Side-chain recognition between a minibinder and a PTS EIIB domain

Target, a PTS EIIB type-2 domain-containing protein: MKILAVCGFGVGSSMVLKMSIDKVVKELGVKATVENTDLSTAKATQADVYFTSNELLPELKASVTSPVYPIKKYMDTEEVKQQLETFLAEKGV

Starting minibinder, 91 residues: SSPIARILARSLKARRFLLEIVRGAKAIGYSASEIAHYVDLPSYAAAVEFVRRMLAADDEEQDRLAAEWLRYVAERNPRQRRKLLRWARRN

Computed backbone of the complex, before any changes:
Amino acid sequence: MKILAVCGFGVGSSMVLKMSIDKVVKELGVKATVENTDLSTAKATQADVYFTSNELLPELKASVTSPVYPIKKYMDTEEVKQQLETFLAEKGV
Amino acid sequence: SSPIARILARSLKARRFLLEIVRGAKAIGYSASEIAHYVDLPSYAAAVEFVRRMLAADDEEQDRLAAEWLRYVAERNPRQRRKLLRWARRN
């Protein structure tokens, strides 16, 4: 499973989001590759799910076919866990 | 050190990149040894010690430490250097 963390404010912010997702993926025992990237690259990259900011959500969602979820607080592993669990439930895992 | 390394070391935005990672990872619940895996230094032991110094430092010392890290990355890690330079110029 491939997960993309997408942020428009800088590479540091998307790295923090990636690290939050990495921790949640490990806690849940999900086998996933998590990468951070910018919006332009994300729009051209296939992934199973995207996590991004509320500001980027509409543009990214319009550009990709896989689900896109917003995260408000990138350091909040409970928010990330909730969104990932929602995706997994919709996928049937 | 190279002219590119000096540009990166003076960039407030590039220094904030490291600070965001270290502080964000601590807030997430990562230990210093876990954060060290995301810091590109010559050895894991050096990375752990660097992160511990960062977490214990006041703001001025954190800035100095981040500049040291950036000089190392700029001189010894061309891939990371290019990524950080692109980010620092854009922001």
């Amino acid at each position: 499973m491939k997960i993309l963390a997408v942020c428009g404010f800088g590479v540091g912010s998307s790295m923090v989001l990636k690290m939050s997702i990495d921790k949640v993926v490990k806690e849940l025992g999900v086998k996933a590759t998590v990468e951070n990237t910018d919006l332009s690259t994300a729009k051209a990259t296939q992934a199973d799910v995207y996590f991004t900011s509320n500001e980027l959500l509409p543009e990214l969602k319009a550009s990709v076919t896989s689900p896109v979820y917003p995260i408000k607080k990138y350091m909040d592993t409970e928010e990330v866990k909730q969104q990932l669990e929602t995706f997994l439930a919709e996928k049937g895992v | 050190s190279s002219p590119i390394a000096r540009i990166l070391a003076r960039s407030l935005k590039a220094r904030r990149f490291l600070l965001e990672i270290v502080r964000g990872a601590k807030a997430i619940g990562y230990s210093a040894s876990e954060i060290a895996h995301y810091v590109d230094l010559p050895s894991y032991a050096a990375a752990v010690e660097f992160v511990r110094r960062m977490l214990a430092a006041d703001d001025e010392e954190q800035d100095r430490l981040a500049a040291e890290w950036l000089r190392y990355v700029a001189e010894r890690n061309p891939r990371q250097r290019r990524k950080l330079l692109r980010w620092a110029r854009r922001n």

The site is a largely helical surface of the target, where V11, M15, V16, M19 and the loop residue M75 offer nonpolar side chains alongside the polar S13, K18, S20, D22 and K23. The binder lays its second helix across it, with F17 against target V11 and G12, I21 against M15, A25 against M19, A27 against M75, and I28 among M19, S20, K23 and M75. Binder Y30 in the following loop, Y38 in the third helix and W87 in the sixth complete the interface.

All structures and outcomes here are computed, and none is measured. Each trial alters the current lead, the best design so far, which at first is the starting sequence.

In the first trial, Y38->V is predicted to weaken binding greatly. Binder Y38 rests against target M19 and forms a hydrogen bond with target D22, making use of both its ring and its polar tip. Valine is much shorter and has no hydroxyl, so it probably serves neither partner well. The variant cannot be placed reliably on the target, and tyrosine stays.

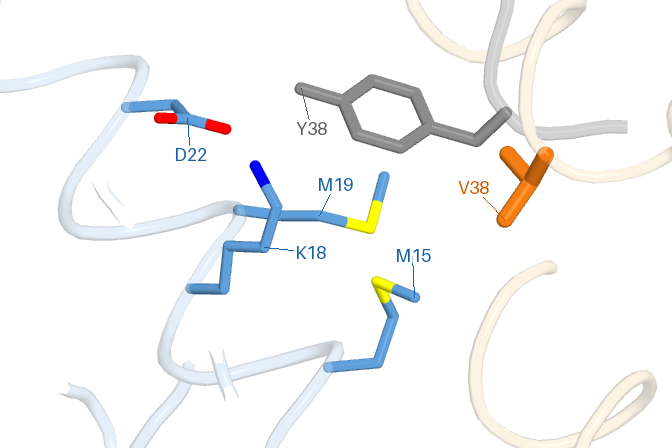
Y38->V overlaid on the earlier pose, with the old side chain in gray, the new one in orange, and target M15, K18, M19 and D22 in blue. These views use one predicted model apiece and draw its polar contacts as dashes; some don't hold up in repeat predictions, and the text doesn't count them.

Should the binder carry I28->L/Y30->F, its affinity is expected to fall sharply. In the current lead, I28 nestles between target M19 and M75, while Y30 lies against target M19 and K23 and hydrogen-bonds to the M19 backbone. Leucine moves a branch point and phenylalanine removes a hydroxyl. No dependable complex emerges, and the trial cannot divide the blame between these seemingly conservative changes. Neither is kept.

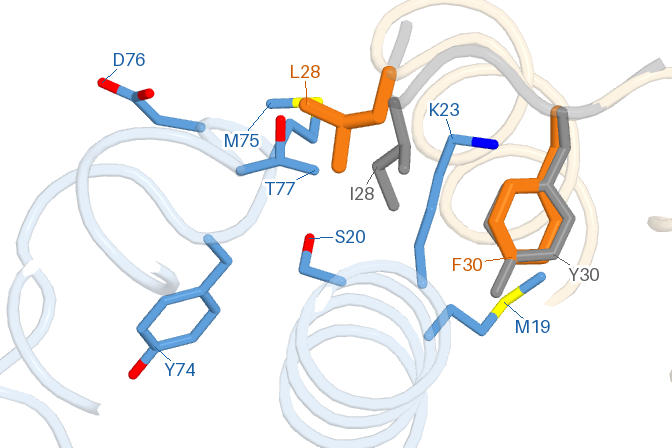
I28->L/Y30->F overlaid on the earlier pose, near target M19, S20, K23 and M75.

Relative to the current lead, I4->E/F17->A is predicted to bind better. Binder position 4, in the first helix, has no lasting contact with the target as either residue. At position 17, alanine gives up the ring's packing on target V11 and G12 and only grazes G12. In exchange, binder E20 gains a hydrogen bond to target S13, and binder I21 reaches G12. Removing a bulky ring may let the helix settle more favorably, although neither substitution is tested alone. Both enter the current lead.

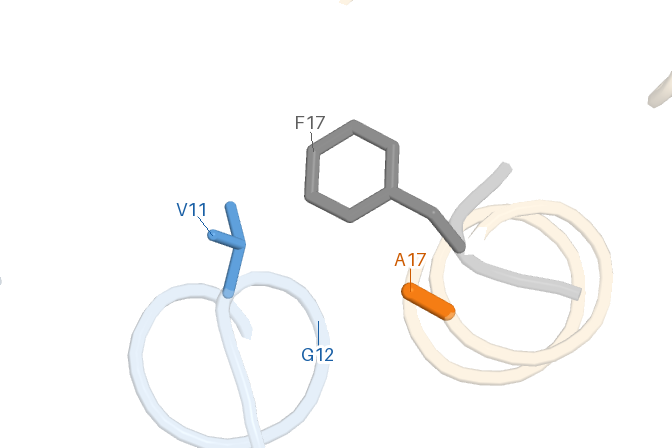
F17->A beside target V11 and G12.

The modeling suggests that I28->L/W87->E, versus the current lead, loosens binding severely. Leucine again reshapes the side chain that meets target M19 and M75, while glutamate puts a charge where tryptophan covers the nonpolar target V11. Either could be costly, but the variant has no trustworthy placement from which to read new contacts. The pair is dropped.

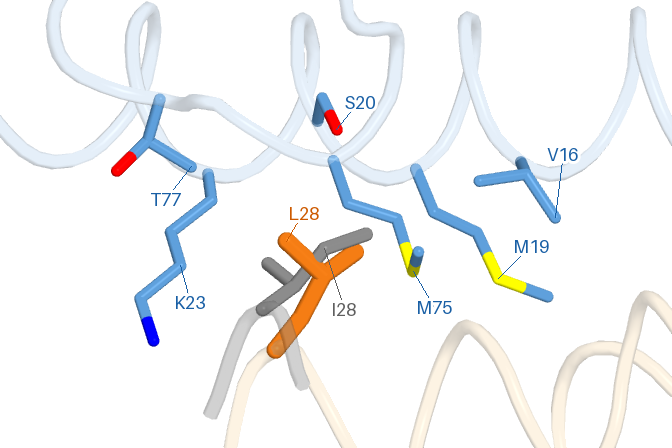
I28->L among target V16, M19, S20, K23, M75 and T77.

For I7->E, the computed verdict is neutral. Binder position 7 lies in the first helix and makes no persistent contact with the target before or after, which fits the lack of a clear response to the new charge. The current lead keeps isoleucine.

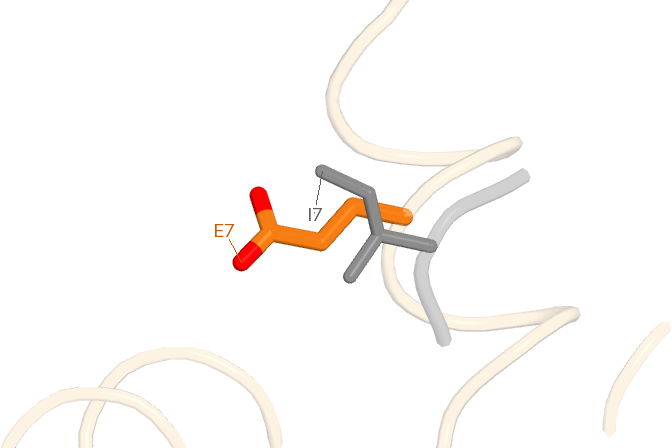
I7->E with the old binder overlaid on the new pose and no target residue close enough to draw.

W87->V has essentially no effect on predicted binding. The binder's tryptophan leans on target V11, whereas valine merely brushes target F9. Losing so large a ring at so little cost suggests that this contact from the sixth helix contributes little. The substitution is not carried forward.

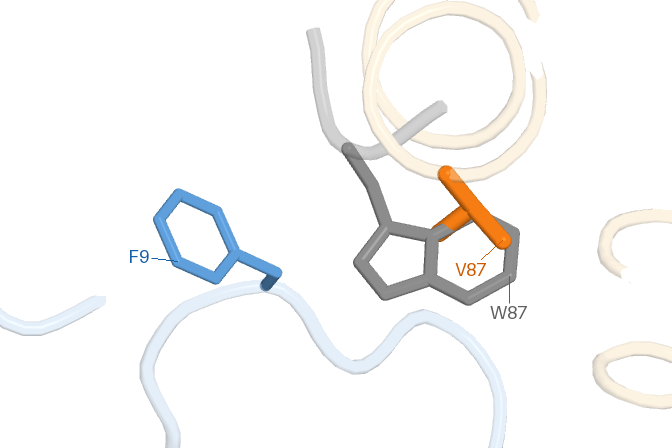
W87->V near target F9, with the old binder overlaid on the new pose.

Should the binder carry I28->M/Y38->L, its modeled affinity drops steeply. In the current lead, Y38 touches target M15 as well as M19 and bonds to D22, a bond that leucine cannot make. At binder position 28, methionine replaces a compact, branched side chain with a longer, flexible one. The prediction settles on no convincing complex, suggesting that hydrophobic character alone is insufficient at one or both positions. Both are set aside.

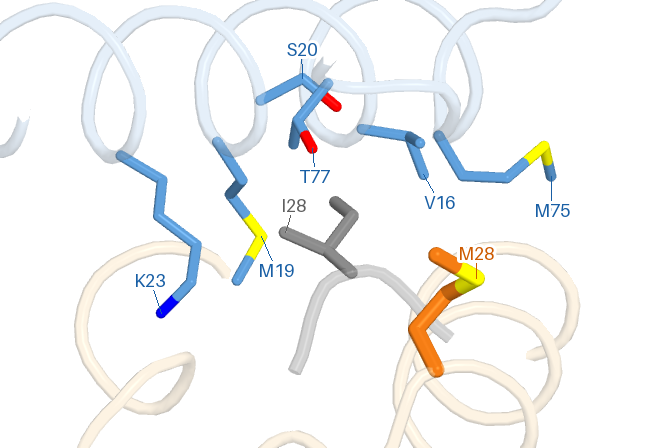
I28->M overlaid on the earlier pose, among target V16, M19, S20, K23, M75 and T77.

Compared with the current lead, Y38->A/R76->T is expected to bind worse. The new alanine still touches target M19, but the contact with M15 and the hydrogen bond to D22 are gone. Binder position 76, in the fifth helix, has no stable partner on the target in either form. The visible losses are thus at position 38, though the outcome belongs to the pair. The current lead stands.

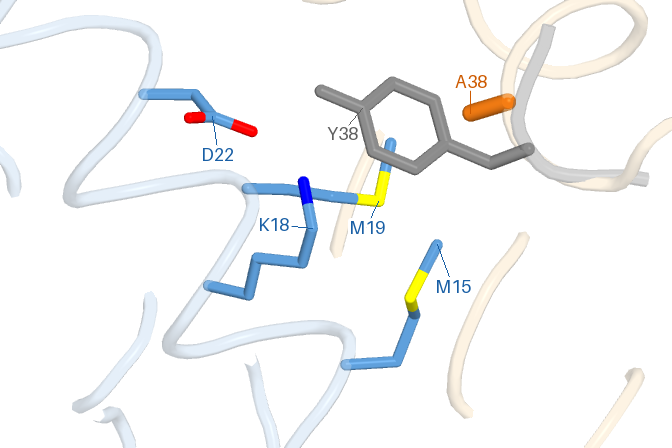
Y38->A facing target M15, K18, M19 and D22.

The calculation indicates that I28->L/Y38->A loosens binding greatly. The pair alters the binder's packing against target S20, K23 and M75 and removes the hydroxyl that serves D22. Both original side chains also meet target M19, so that methionine may lose support from two directions. The new arrangement is too uncertain to confirm this, and the variant is discarded.

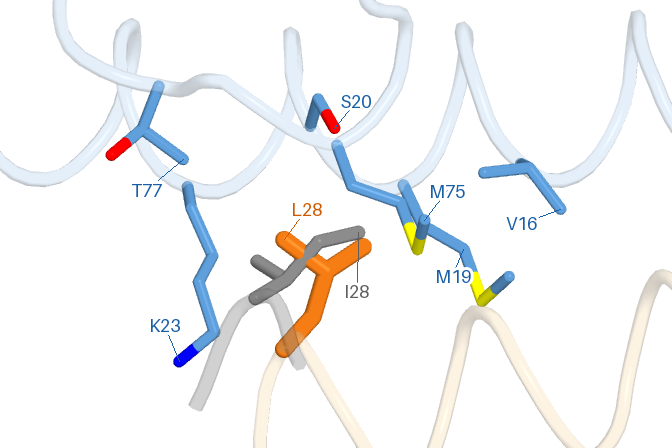
I28->L with target V16, M19, S20, K23, M75 and T77 around it.

For G24->P/R86->H, the predicted verdict is a large loss. Binder G24 lies within the second helix, in glancing contact with target V16 and M75, while R86 in the sixth helix has no regular contact. Proline adds bulk and lacks the amide hydrogen needed for helical hydrogen bonding, making it the likelier cause, although it is not tested alone. No credible bound arrangement results, and neither change is kept.

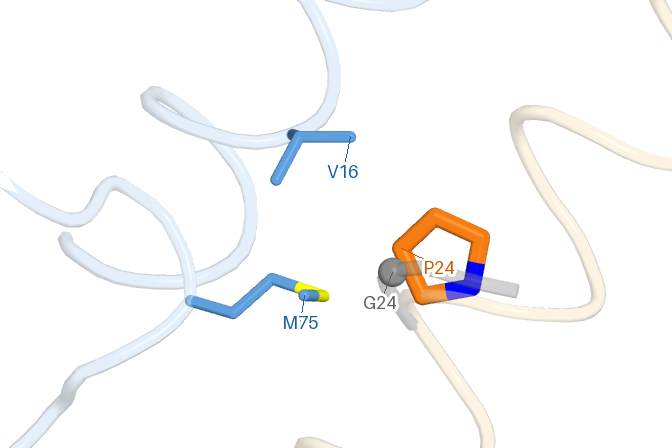
G24->P beside target V16 and M75.

Y38->A on its own greatly weakens predicted binding. A methyl group cannot replace a binder side chain that spans target M15, M19 and D22, and the variant finds no well-defined position on the target. The loss is larger than when R76->T accompanies it, a difference the contacts do not explain. Tyrosine remains in the current lead.

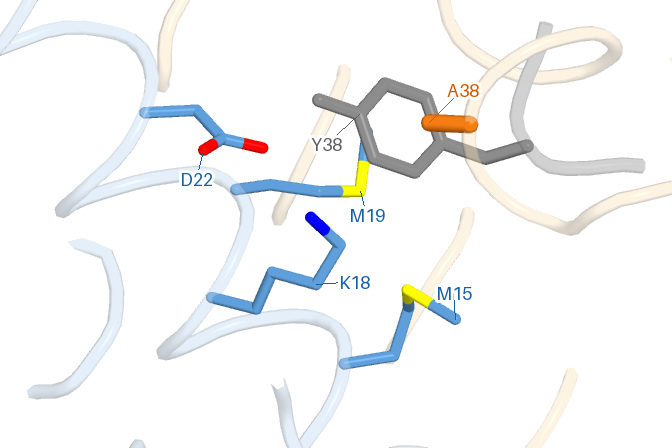
Y38->A overlaid on the earlier pose, near target M15, K18, M19 and D22.

If the binder carries I28->L/Y38->V, its affinity is predicted to fall. The binder shifts on the target. L28 retains target M19 and S20 and makes a backbone hydrogen bond with K23, but loses M75, while V38 only skims target M15. The disturbance spreads, as binder E20 loses its bond to S13, A25 leaves M19, and A27 leaves M75. It is unclear why this pair suffers less than the earlier variants containing either substitution. It is not adopted.

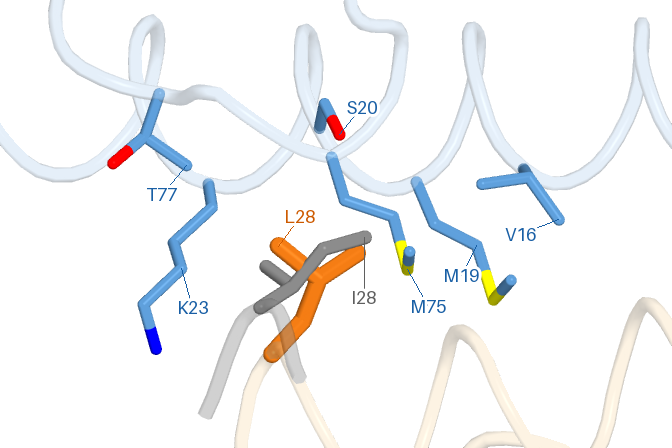
I28->L shown against target V16, M19, S20, K23, M75 and T77.

Relative to the current lead, I28->L alone is computed to bind far worse. Isoleucine's packing among target M19, S20, K23 and M75 gives way to a complex too uncertain to interpret. The two residues have the same composition, but isoleucine branches at the beta carbon and leucine one carbon farther out. This part of the target therefore appears to discriminate by shape, and isoleucine stays.

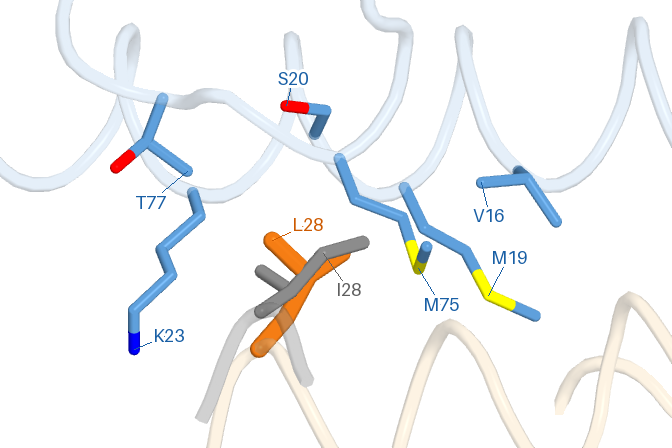
I28->L and the neighboring target residues V16, M19, S20, K23, M75 and T77.

The modeling suggests that G24->L/R86->N loosens binding drastically. Leucine is comfortable in helices, so crowding is a more plausible difficulty than backbone distortion: even glycine at binder position 24 skirts target V16 and M75. Binder R86 has no consistent target contact to lose, but an effect of asparagine cannot be excluded. The variant has no reliable placement and is left behind.

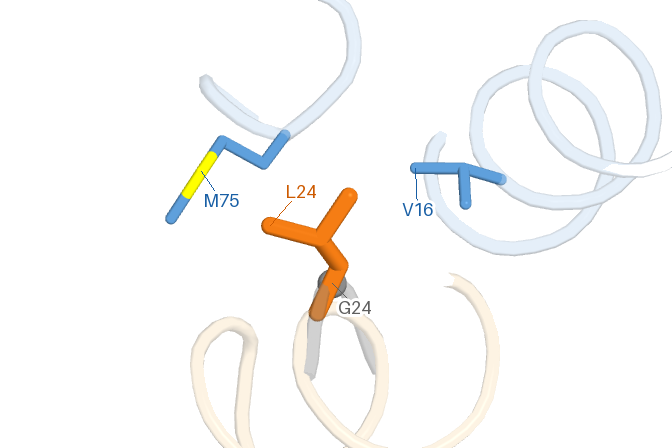
G24->L next to target V16 and M75.

For G24->F, the computed verdict is a large loss. This single substitution puts an aromatic ring where the binder's helix passes close to target V16 and M75, and no believable complex forms. Together with the proline and leucine variants, it suggests that glycine is valuable for the room it leaves. The current lead retains G24.

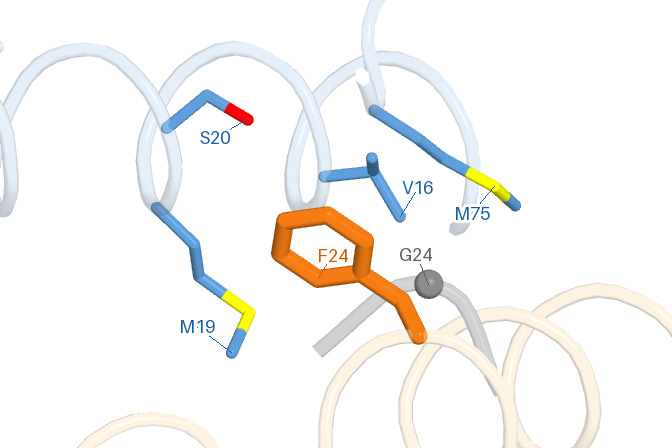
G24->F among target V16, M19, S20 and M75.

A25->G is predicted to improve binding. Without its methyl group, binder position 25 keeps only a faint contact with target M19, but binder I21 now meets that methionine and releases target G12. Binder E20 gains a hydrogen bond to the backbone of target S13, and Y30 gains one to the backbone of target K23. Glycine usually costs helix stability, yet here it may permit a closer fit that benefits several neighbors. This variant becomes the current lead.

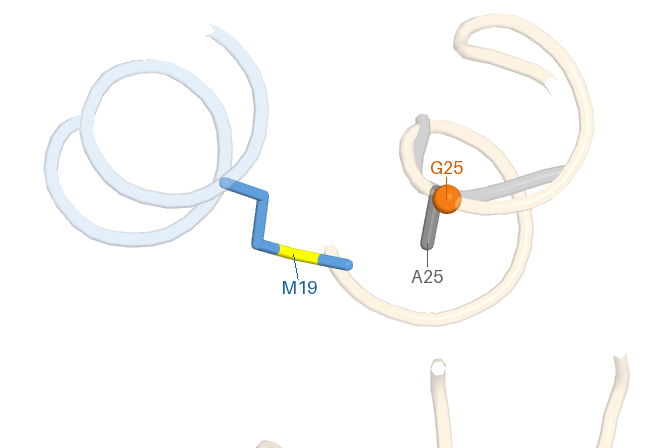
A25->G beside target M19.

Should the binder carry L41->K, its affinity is expected to rise. Position 41 lies in a binder loop, and neither leucine nor lysine holds a contact with the target, so the contacts do not account for the gain. Lysine is carried forward.

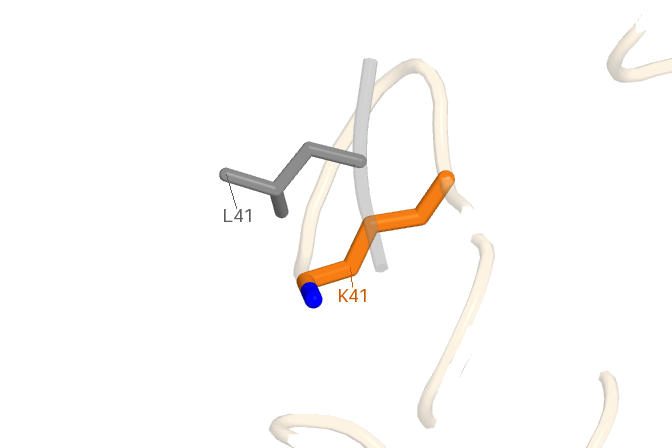
L41->K, with no target residue near enough to be drawn.

Relative to the current lead, I7->E/W87->Q is predicted to bind better. Binder position 7 still has no sustained target contact, and glutamine at 87 rests against target V11 as tryptophan does. A smaller, polar side chain may suit that spot while preserving the contact. However, I7->E is neutral only as tested in an earlier lead, and W87->Q is never tried alone, so the gain belongs to the pair. Both are kept.

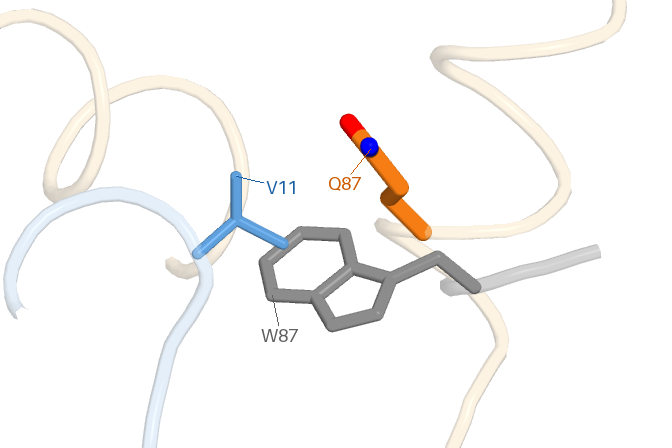
W87->Q beside target V11.

The best design overall carries I4->E/I7->E/F17->A/A25->G/L41->K/W87->Q. It is predicted to bind far better than the starting design, and its interface is modeled with confidence.

Its sequence is: SSPEARELARSLKARRALLEIVRGGKAIGYSASEIAHYVDKPSYAAAVEFVRRMLAADDEEQDRLAAEWLRYVAERNPRQRRKLLRQARRN

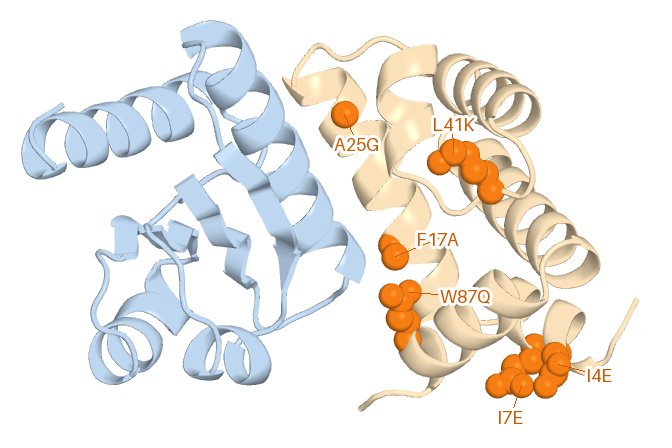
The whole final complex, with the target in pale blue, the binder in pale orange, and the side chains that differ from the start as orange spheres.

The predictions favor a binder that fits closely around target M15, M19 and M75 and borders this packing with hydrogen bonds. The clearest preferences are for isoleucine at binder position 28, whose shape appears to suit target M19, S20, K23 and M75, and tyrosine at 38, which lies against target M15, K18 and M19 and bonds to D22. In support, the binder's nonpolar I21 and A27 cover the methionines, E20 bonds to target S13, and Y30 bonds to the backbone of target M19 and K23. These supporting roles rest on modeled contacts, since none of the four residues is varied alone.

Elsewhere the predictions favor small residues on the binder's second helix, with glycine at 24 and 25 and, as part of a paired change, alanine at 17. Position 87 needs no aromatic ring, and the favored design has glutamine there and charged residues at 4, 7 and 41, outside the steady interface. The changes to avoid, on this computed evidence, are bulk or proline at 24, a shorter aliphatic side chain at 38, and even so modest a change of shape as leucine at 28.